Mutating a minibinder against a Lachnospiraceae RNA pseudouridylate synthase

Target, RNA pseudouridylate synthase: MDIKIFFEDNDIIVALKPAGVPVQPDKTGDKDMLTTLCEMTNNNDIGLIHRLDRPVGGIMVFSKNKKTEAKLSKLMSENNINKTYMAVVYGKTPKDGTMTDFIVKNSRLNTSSIVDSNVKGSKKAVLHYETVAFKNDSELGDISLVKIKLETGRHHQIRVQFANAGFPLLGDQKYGIKTRTRKRFNVALFSCGLSFKLDNKREVMDFFYMPKDYPFDIFN

Starting minibinder: MEISNEELFLLIDFLDIILKTSNLSKEARQELRFLYQKLNAILYRQMFKSFDRDFAEEKFGRDDDDRF

The two are predicted to dock like this:
């Protein structure tokens, strides 16, 4: 598996996870991101800091040692890693907005649901979005390209919040609508921006990658 | 705009191929990887208009662009 490397030093690797690739070993036995990076670097101490769902591609950061793993994990827990996503959704989304909901995870079904704030076990979920483009596509109908920033990182948050608002993500088999096209593709969600500051580095680290595969390329 | 989004995607694709298939020196690889990051950042900003969080300055400048 060929992995695009954006940056590598003694402490971190910043790389592109391909859509459809698991981040770590799972029951399928398919080649995963973490194992591949360990092999590429000849380093068994590569640390997984954050996750992307198997169908979601995008930019990820990995640690190369335990000290850096602890630092990045702390930044993540403090919400001090800025992550930007791009999505294609059905409908004509507002120019921008904030979605605030309460989410419960059903671990048996591996799903998330929007619930009232008073439901036991619910967790607040907040995201901000900006509509980048809109198109009435001859095959797909009304679709919007949105830029998303998370304040929280709940399970399937983007997917479930957008579906609940009436703008389900294209290709989402759990929370979306049935496909209206013969093309097959993963959920149209991509981690396109990653920013953070490590205390032992002089500068803020910024990484960007714009997705170009269908259906994102409709907006080119 | 001086360079189109389509042109940026094309340049990034070429760099992807070179970085994947190359017999590059370590130094050349580092330089191309840096250029790759810069082109991705430029494309990101062009597609999103307000990436660097300086919305007041960026929005005023962009609102006066070629459409008027």
């Amino acid at each position: 598996m060929d992995i695009k490397i954006f940056f590598e030093d003694n402490d971190i690797i910043v790389a592109l996870k391909p859509a459809g690739v698991p981040v770590q070993p799972d029951k399928t036995g398919d080649k995963d991101m973490l194992t591949t990076l360990c092999e590429m670097t000849n380093n068994n101490d590569i640390g997984l800091i954050h996750r992307l769902d198997r169908p979601v591609g995008g930019i990820m950061v990995f640690s190369k040692n335990k000290k850096t793993e602890a630092k990045l994990s702390k930044l993540m827990s403090e919400n001090n890693i800025n992550k930007t996503y791009m999505a294609v959704v059905y409908g004509k989304t507002p120019k921008d907005g904030t979605m605030t909901d309460f989410i419960v995870k059903n671990s048996r079904l591996n799903t998330s649901s929007i619930v009232d704030s008073n439901v036991k076990g619910s967790k607040k979920a907040v995201l901000h979005y900006e509509t980048v483009a809109f198109k009435n596509d001859s095959e797909l109908g009304d679709i919007s390209l949105v830029k998303i920033k998370l304040e929280t990182g709940r399970h399937h948050q983007i997917r479930v919040q957008f579906a609940n608002a009436g703008f389900p993500l294209l290709g989402d088999q759990k929370y979306g609508i049935k496909t209206r096209t013969r093309k097959r593709f993963n959920v149209a969600l991509f981690s396109c921006g990653l920013s953070f500051k490590l205390d032992n580095k002089r500068e803020v680290m910024d990484f960007f990658y714009m997705p170009k595969d269908y259906p994102f390329d409709i907006f080119n | 705009m001086e360079i189109s989004n389509e042109e940026l995607f094309l340049l990034i694709d070429f760099l992807d191929i070179i970085l994947k298939t190359s017999n590059l020196s370590k130094e050349a690889r580092q330089e191309l990887r840096f250029l790759y990051q810069k082109l991705n950042a430029i494309l990101y900003r062009q597609m999103f208009k307000s990436f660097d969080r300086d919305f007041a300055e960026e929005k005023f400048g962009r609102d006066d662009d070629d459409r008027f």

All structures and binding outcomes here are computed predictions, not measurements.

Design 1. Tyr36Trp/Tyr44Gln/Phe48Val is predicted to render the binder far less potent than the starting design, our first reference. In the binder's second helix, Tyr36 touches target Phe6, while Tyr44 and Phe48 cover a largely nonpolar patch including target Met86, Val132, Phe208 and Met210. The variant cannot be placed reliably, plausibly because glutamine and valine cannot fill in for those rings.

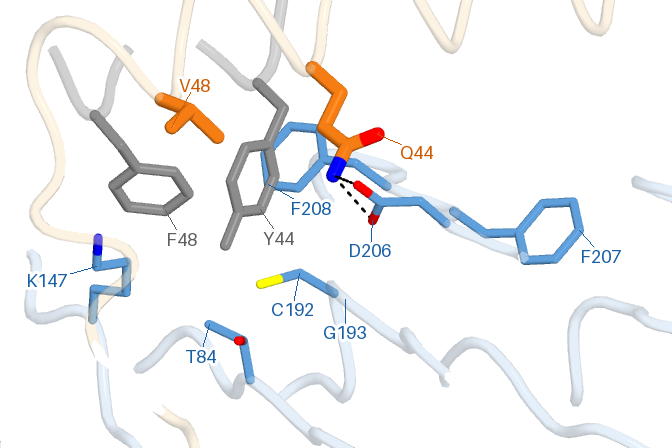
Tyr44Gln/Phe48Val near target Lys147, Cys192 and Phe208, with old side chains gray, new ones orange and target residues blue. Only one of the repeated predictions is pictured each time, with dashes for its possible hydrogen bonds; the discussion ignores those that don't recur across predictions.

Design 2. The Asp16Glu/Ala41Arg/Asp52Glu variant is predicted to bind more avidly, and becomes the reference. The pose shifts. In the first helix, the longer Glu16 still touches target Lys4 but also hydrogen-bonds to Tyr209 and pairs with Lys212. Arg41 keeps alanine's contact with target Phe208 and adds a salt bridge to Asp206. Position 52 makes no lasting contact either way, so the new charge pairs are the likelier explanation.

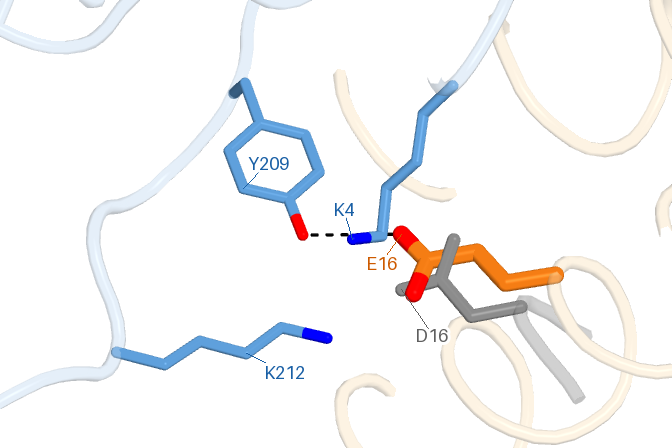
Asp16Glu beside target Lys4, Tyr209 and Lys212.

Design 3. According to the structural model, Arg33Tyr/Phe51Trp greatly decreases binding, leaving no trustworthy pose. Arg33 lies against target Ile5 and pairs with Glu8, whereas Phe51 has no stable partner. Tyrosine removes a charge and tryptophan adds bulk, but their effects cannot be separated here.

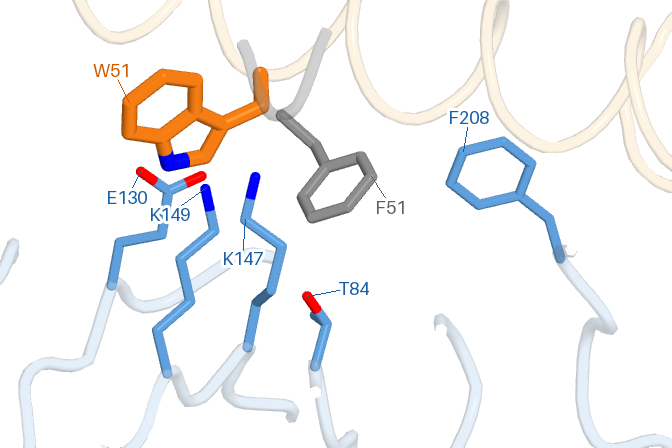
Phe51Trp, overlaid on the reference pose, near target Thr84, Glu130 and Lys147.

Design 4. For Leu43Ile/Phe55Arg, the predicted binding outlook is neutral, and the reference stays. Ile43 only grazes target Met210, which leucine contacts well. Arg55, replacing an unengaged ring, pairs with target Glu130 and hydrogen-bonds to the backbone of Thr131 and Val132. Gain and loss may cancel.

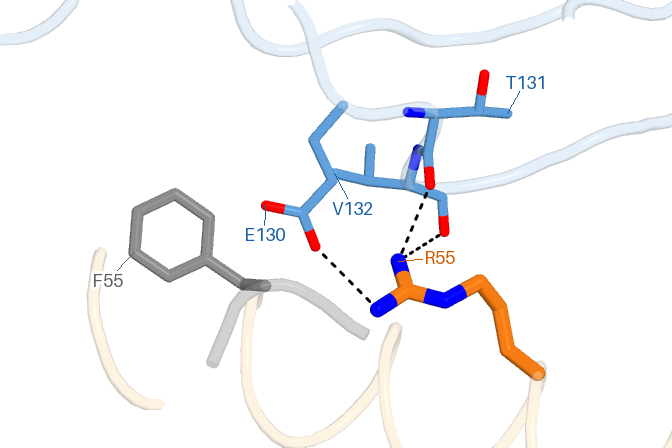
Phe55Arg beside target Glu130, Thr131 and Val132, with the old binder overlaid on the new pose.

Design 5. Glu16Gly/Tyr36Trp/Phe51Trp is expected to leave the binder about as potent as the reference, which is retained. Glycine gives up Glu16's interactions. However, Trp36 extends beyond target Phe6 to Lys4 and Tyr209, and Trp51 meets target Met86, Val132, Leu145 and Met210 while hydrogen-bonding to the Phe219 backbone. The larger rings may offset the missing glutamate. Both can evidently fit, which directs suspicion toward the other mutations in designs 1 and 3.

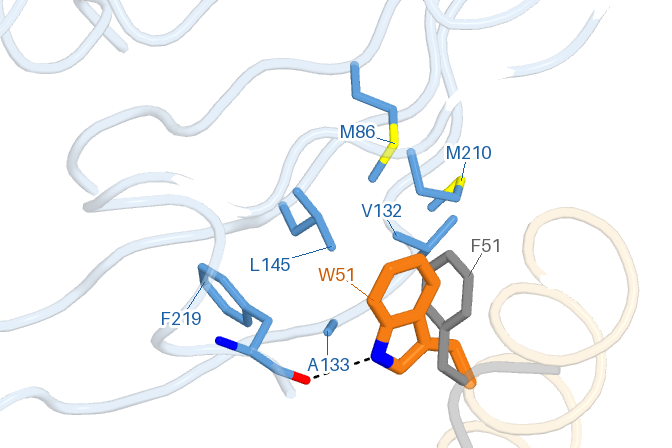
Phe51Trp among target Met86, Val132, Leu145, Met210 and Phe219, with the old binder overlaid on the new pose.

Design 6. The Phe9Leu/Gln37Tyr/Leu43Asn variant is predicted to bind far less avidly, and its placement is uncertain. In the reference, Phe9 and Leu43 both touch target Met210, and Gln37 hydrogen-bonds to the backbone of target Phe6. Thinning the nonpolar cover of Met210 while replacing that amide with a bulky ring may be too much at once.

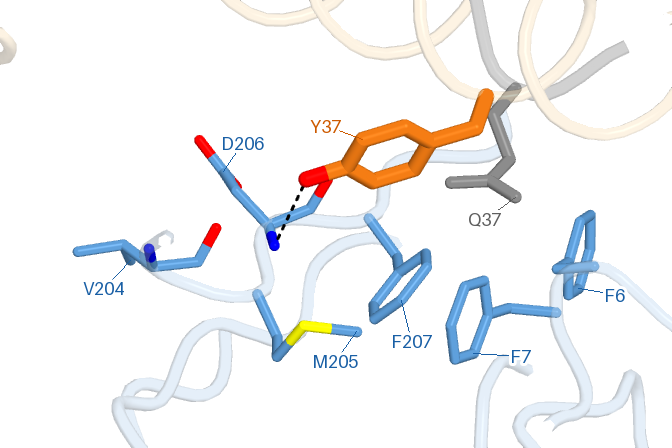
Gln37Tyr near target Phe6, Phe7 and Phe207.

Design 7. According to the structural model, Glu16Asp/Tyr36Phe/Phe60Leu decreases binding. The shorter Asp16 pairs with target Lys4 but no longer reaches Tyr209 or Lys212, and binder Lys20 now sits near the like-charged target Lys4. Phe36 keeps target Phe6 and adds Tyr209, while position 60 stays unengaged. Aspartate's shorter reach may contribute to the loss.

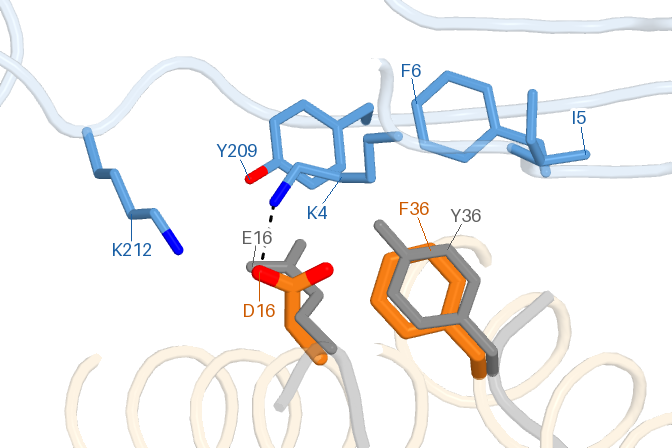
Tyr36Phe/Glu16Asp beside target Lys4, Phe6, Tyr209 and Lys212.

Design 8. For Tyr36Phe/Phe60Tyr, the predicted binding outlook is negative. Phe36 again touches target Phe6 and Tyr209, and Tyr60 finds target Asn82. The pose shifts, and binder Arg33 loses its salt bridge to target Glu8. The contacts offer no clear explanation, although Tyr36Phe is shared with the previous design and may itself be unfavorable.

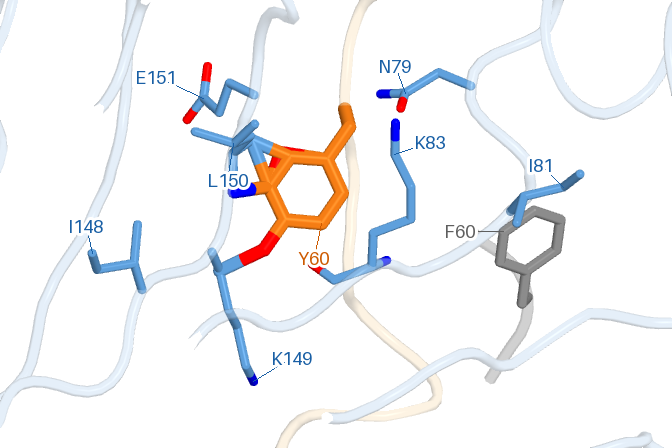
Phe60Tyr near target Asn79, Ile81 and Lys83, with the old binder overlaid on the new pose.

Design 9. Tyr36Trp/Arg45Phe is predicted to render the binder more potent, and this design becomes the reference. Trp36 again spans target Lys4, Phe6 and Tyr209, this time with Glu16 present. Phe45 settles against target Phe208, where arginine had no lasting contact. Binder Arg33 trades its salt bridge to target Glu8 for a hydrogen bond to the Ile5 backbone. Broader aromatic coverage probably helps, though neither mutation is tested alone.

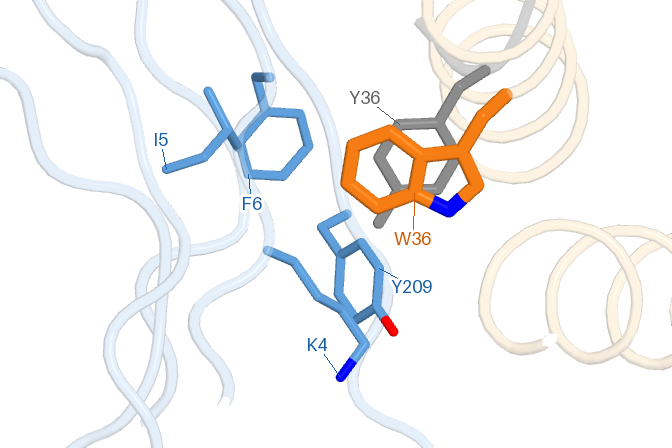
Tyr36Trp beside target Lys4, Ile5, Phe6 and Tyr209.

Design 10. The Phe9Leu/Asp13Gln/Glu16Leu variant is expected to bind much less avidly than the new reference, and yields no dependable pose. All of these first-helix positions contact target Lys212 in the reference, Asp13 and Glu16 through salt bridges. Neutralizing both acids plausibly removes an electrostatic anchor, and the smaller residue at 9 may add to the cost.

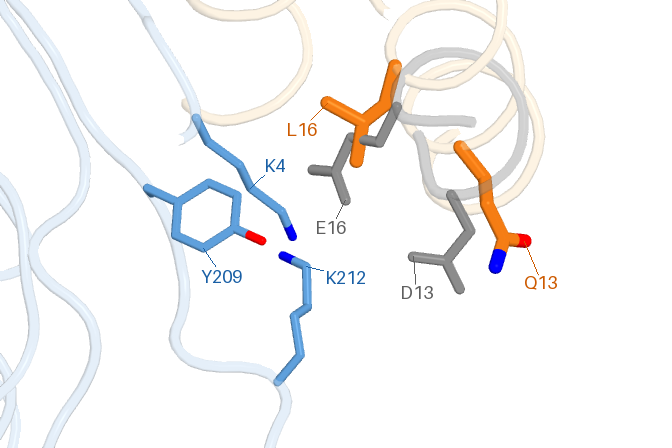
Glu16Leu/Asp13Gln near target Lys4, Tyr209 and Lys212.

Design 11. According to the structural model, Tyr44Thr/Phe48Tyr sharply decreases binding. Thr44 keeps target Phe208 but loses Cys192 and Met210. Tyr48 keeps target Val132 but loses Met86, Lys147 and Met210. The pose shifts, also separating binder Phe45 from target Phe208. As in design 1, the patch seems to need the original rings: threonine is small, and an added hydroxyl may suit it poorly.

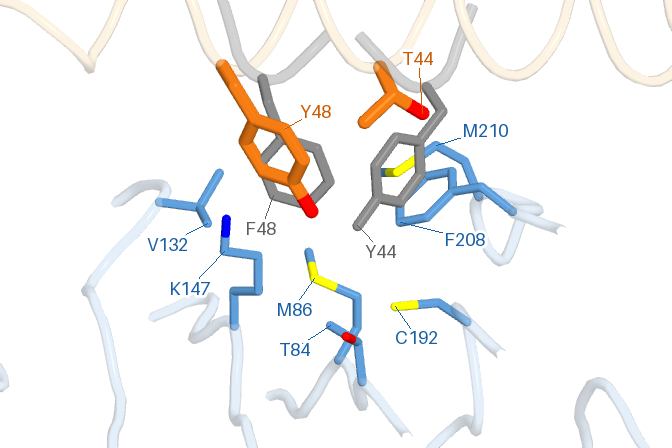
Phe48Tyr/Tyr44Thr near target Met86, Val132, Cys192, Phe208 and Met210.

Design 12. For Phe51Lys/Phe55Glu, the predicted binding outlook is negative. In the current reference, Phe51 rests against target Val132 and Leu145, and Phe55 against Thr131. Neither charged replacement holds a contact. Lost nonpolar burial is a likely cause, although charge at 55 is not excluded, since arginine found partners there in design 4.

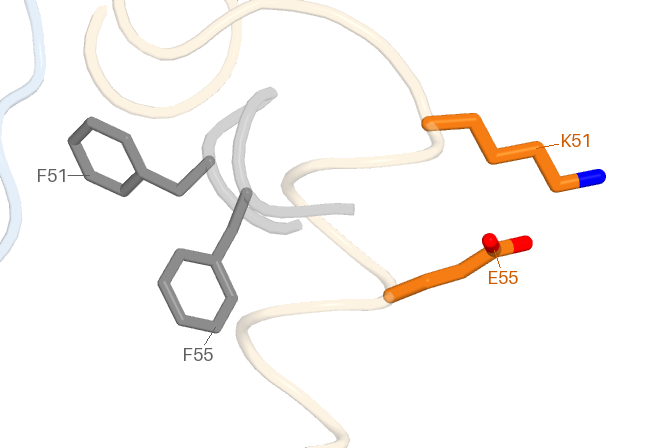
Phe51Lys/Phe55Glu, with the old binder overlaid on the new pose and no target residue close enough to draw.

Design 13. Phe9Arg/Ala56Leu is expected to leave the binder about equally potent, so the reference stands. Arg9 only brushes target Pro211, Lys212 and Asn220, giving up phenylalanine's firmer contact with Met210 and Lys212. Position 56 is unengaged before and after. The ring at 9 therefore appears dispensable, suggesting that its loss alone does not explain designs 6 and 10.

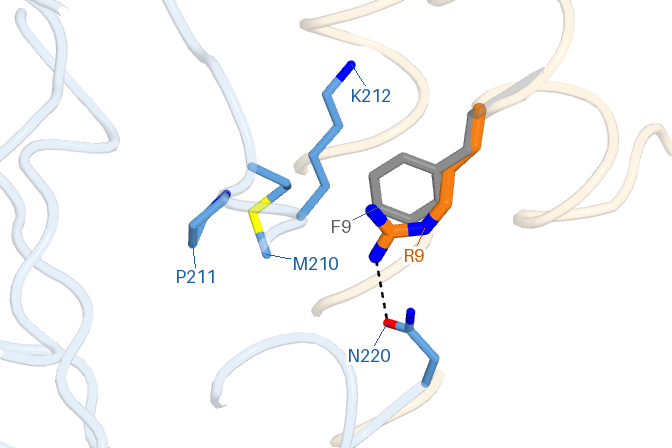
Phe9Arg near target Met210, Pro211, Lys212 and Asn220.

Design 14. The Glu16Tyr/Arg41Tyr/Phe55Asn variant is predicted to bind less avidly. Tyr16 and Tyr41 still touch target Lys4 and Phe208, respectively, but the salt bridges to Lys212 and Asp206 disappear. Tyr16 hydrogen-bonds to the backbone of target Ile3, and Asn55 trades contact with target Thr131 for a bond to the Val132 backbone. These bonds apparently do not repay the lost charge pairs.

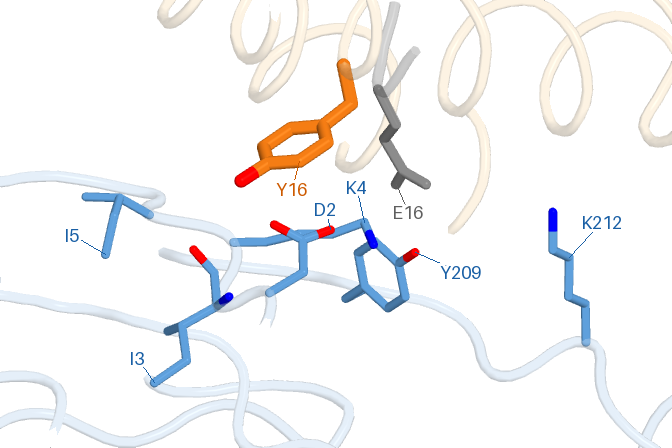
Glu16Tyr beside target Ile3, Lys4, Tyr209 and Lys212.

Design 15. According to the structural model, Asp13Trp/Glu16Arg/Phe55Trp greatly decreases binding, and no reliable pose emerges. Both acids facing target Lys212 are gone, and Arg16 would bring positive charge near target Lys4 and Lys212. This echoes design 10, although the larger ring at 55, by target Thr131, could also contribute.

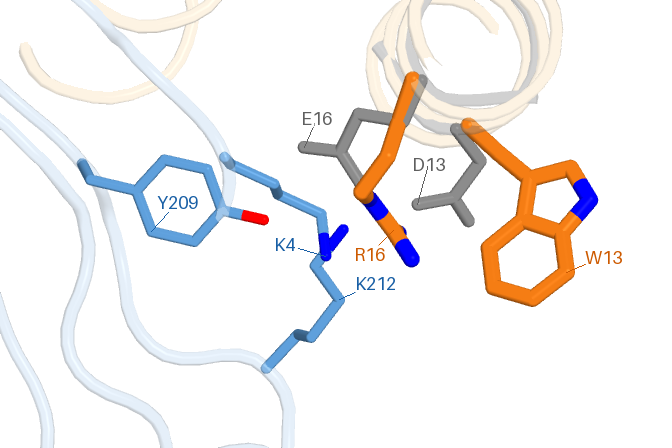
Glu16Arg/Asp13Trp, overlaid on the reference pose, near target Lys4, Tyr209 and Lys212.

The best overall is design 9, which carries Asp16Glu/Tyr36Trp/Ala41Arg/Arg45Phe/Asp52Glu. It has a confidently modelled interface and is predicted to bind far better than the starting design.

Final minibinder: MEISNEELFLLIDFLEIILKTSNLSKEARQELRFLWQKLNRILYFQMFKSFERDFAEEKFGRDDDDRF

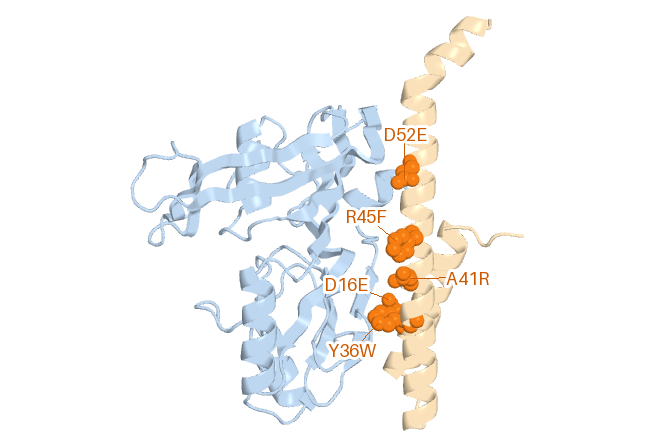
The final complex, with the target pale blue, the binder pale orange and side chains that differ from the start as orange spheres.

For this target, the predictions favor an aromatic second helix supported by complementary charges. Binder Tyr44 and Phe48 cover the patch around target Met86, Val132, Cys192, Phe208 and Met210, with Leu43 and Met47 also against Met210. Phe45 and Phe51 extend that nonpolar surface, and tryptophan at 36 spans target Lys4, Phe6 and Tyr209. Around these rings, the favored arrangement has binder Asp13 and Glu16 facing target Lys212, Arg41 facing target Asp206, and Arg33 and Gln37 beside target Ile5 and Phe207, respectively. Positions 9 and 55 appear to tolerate arginine.

The predictions disfavor replacing Tyr44 and Phe48 together, removing both acids at 13 and 16, and exchanging the rings at 51 and 55 for lysine and glutamate. Phenylalanine at 36 and tyrosine at 33 or 37 also appear only in designs modelled as weaker. Because every design combines mutations, each single-position preference remains an inference.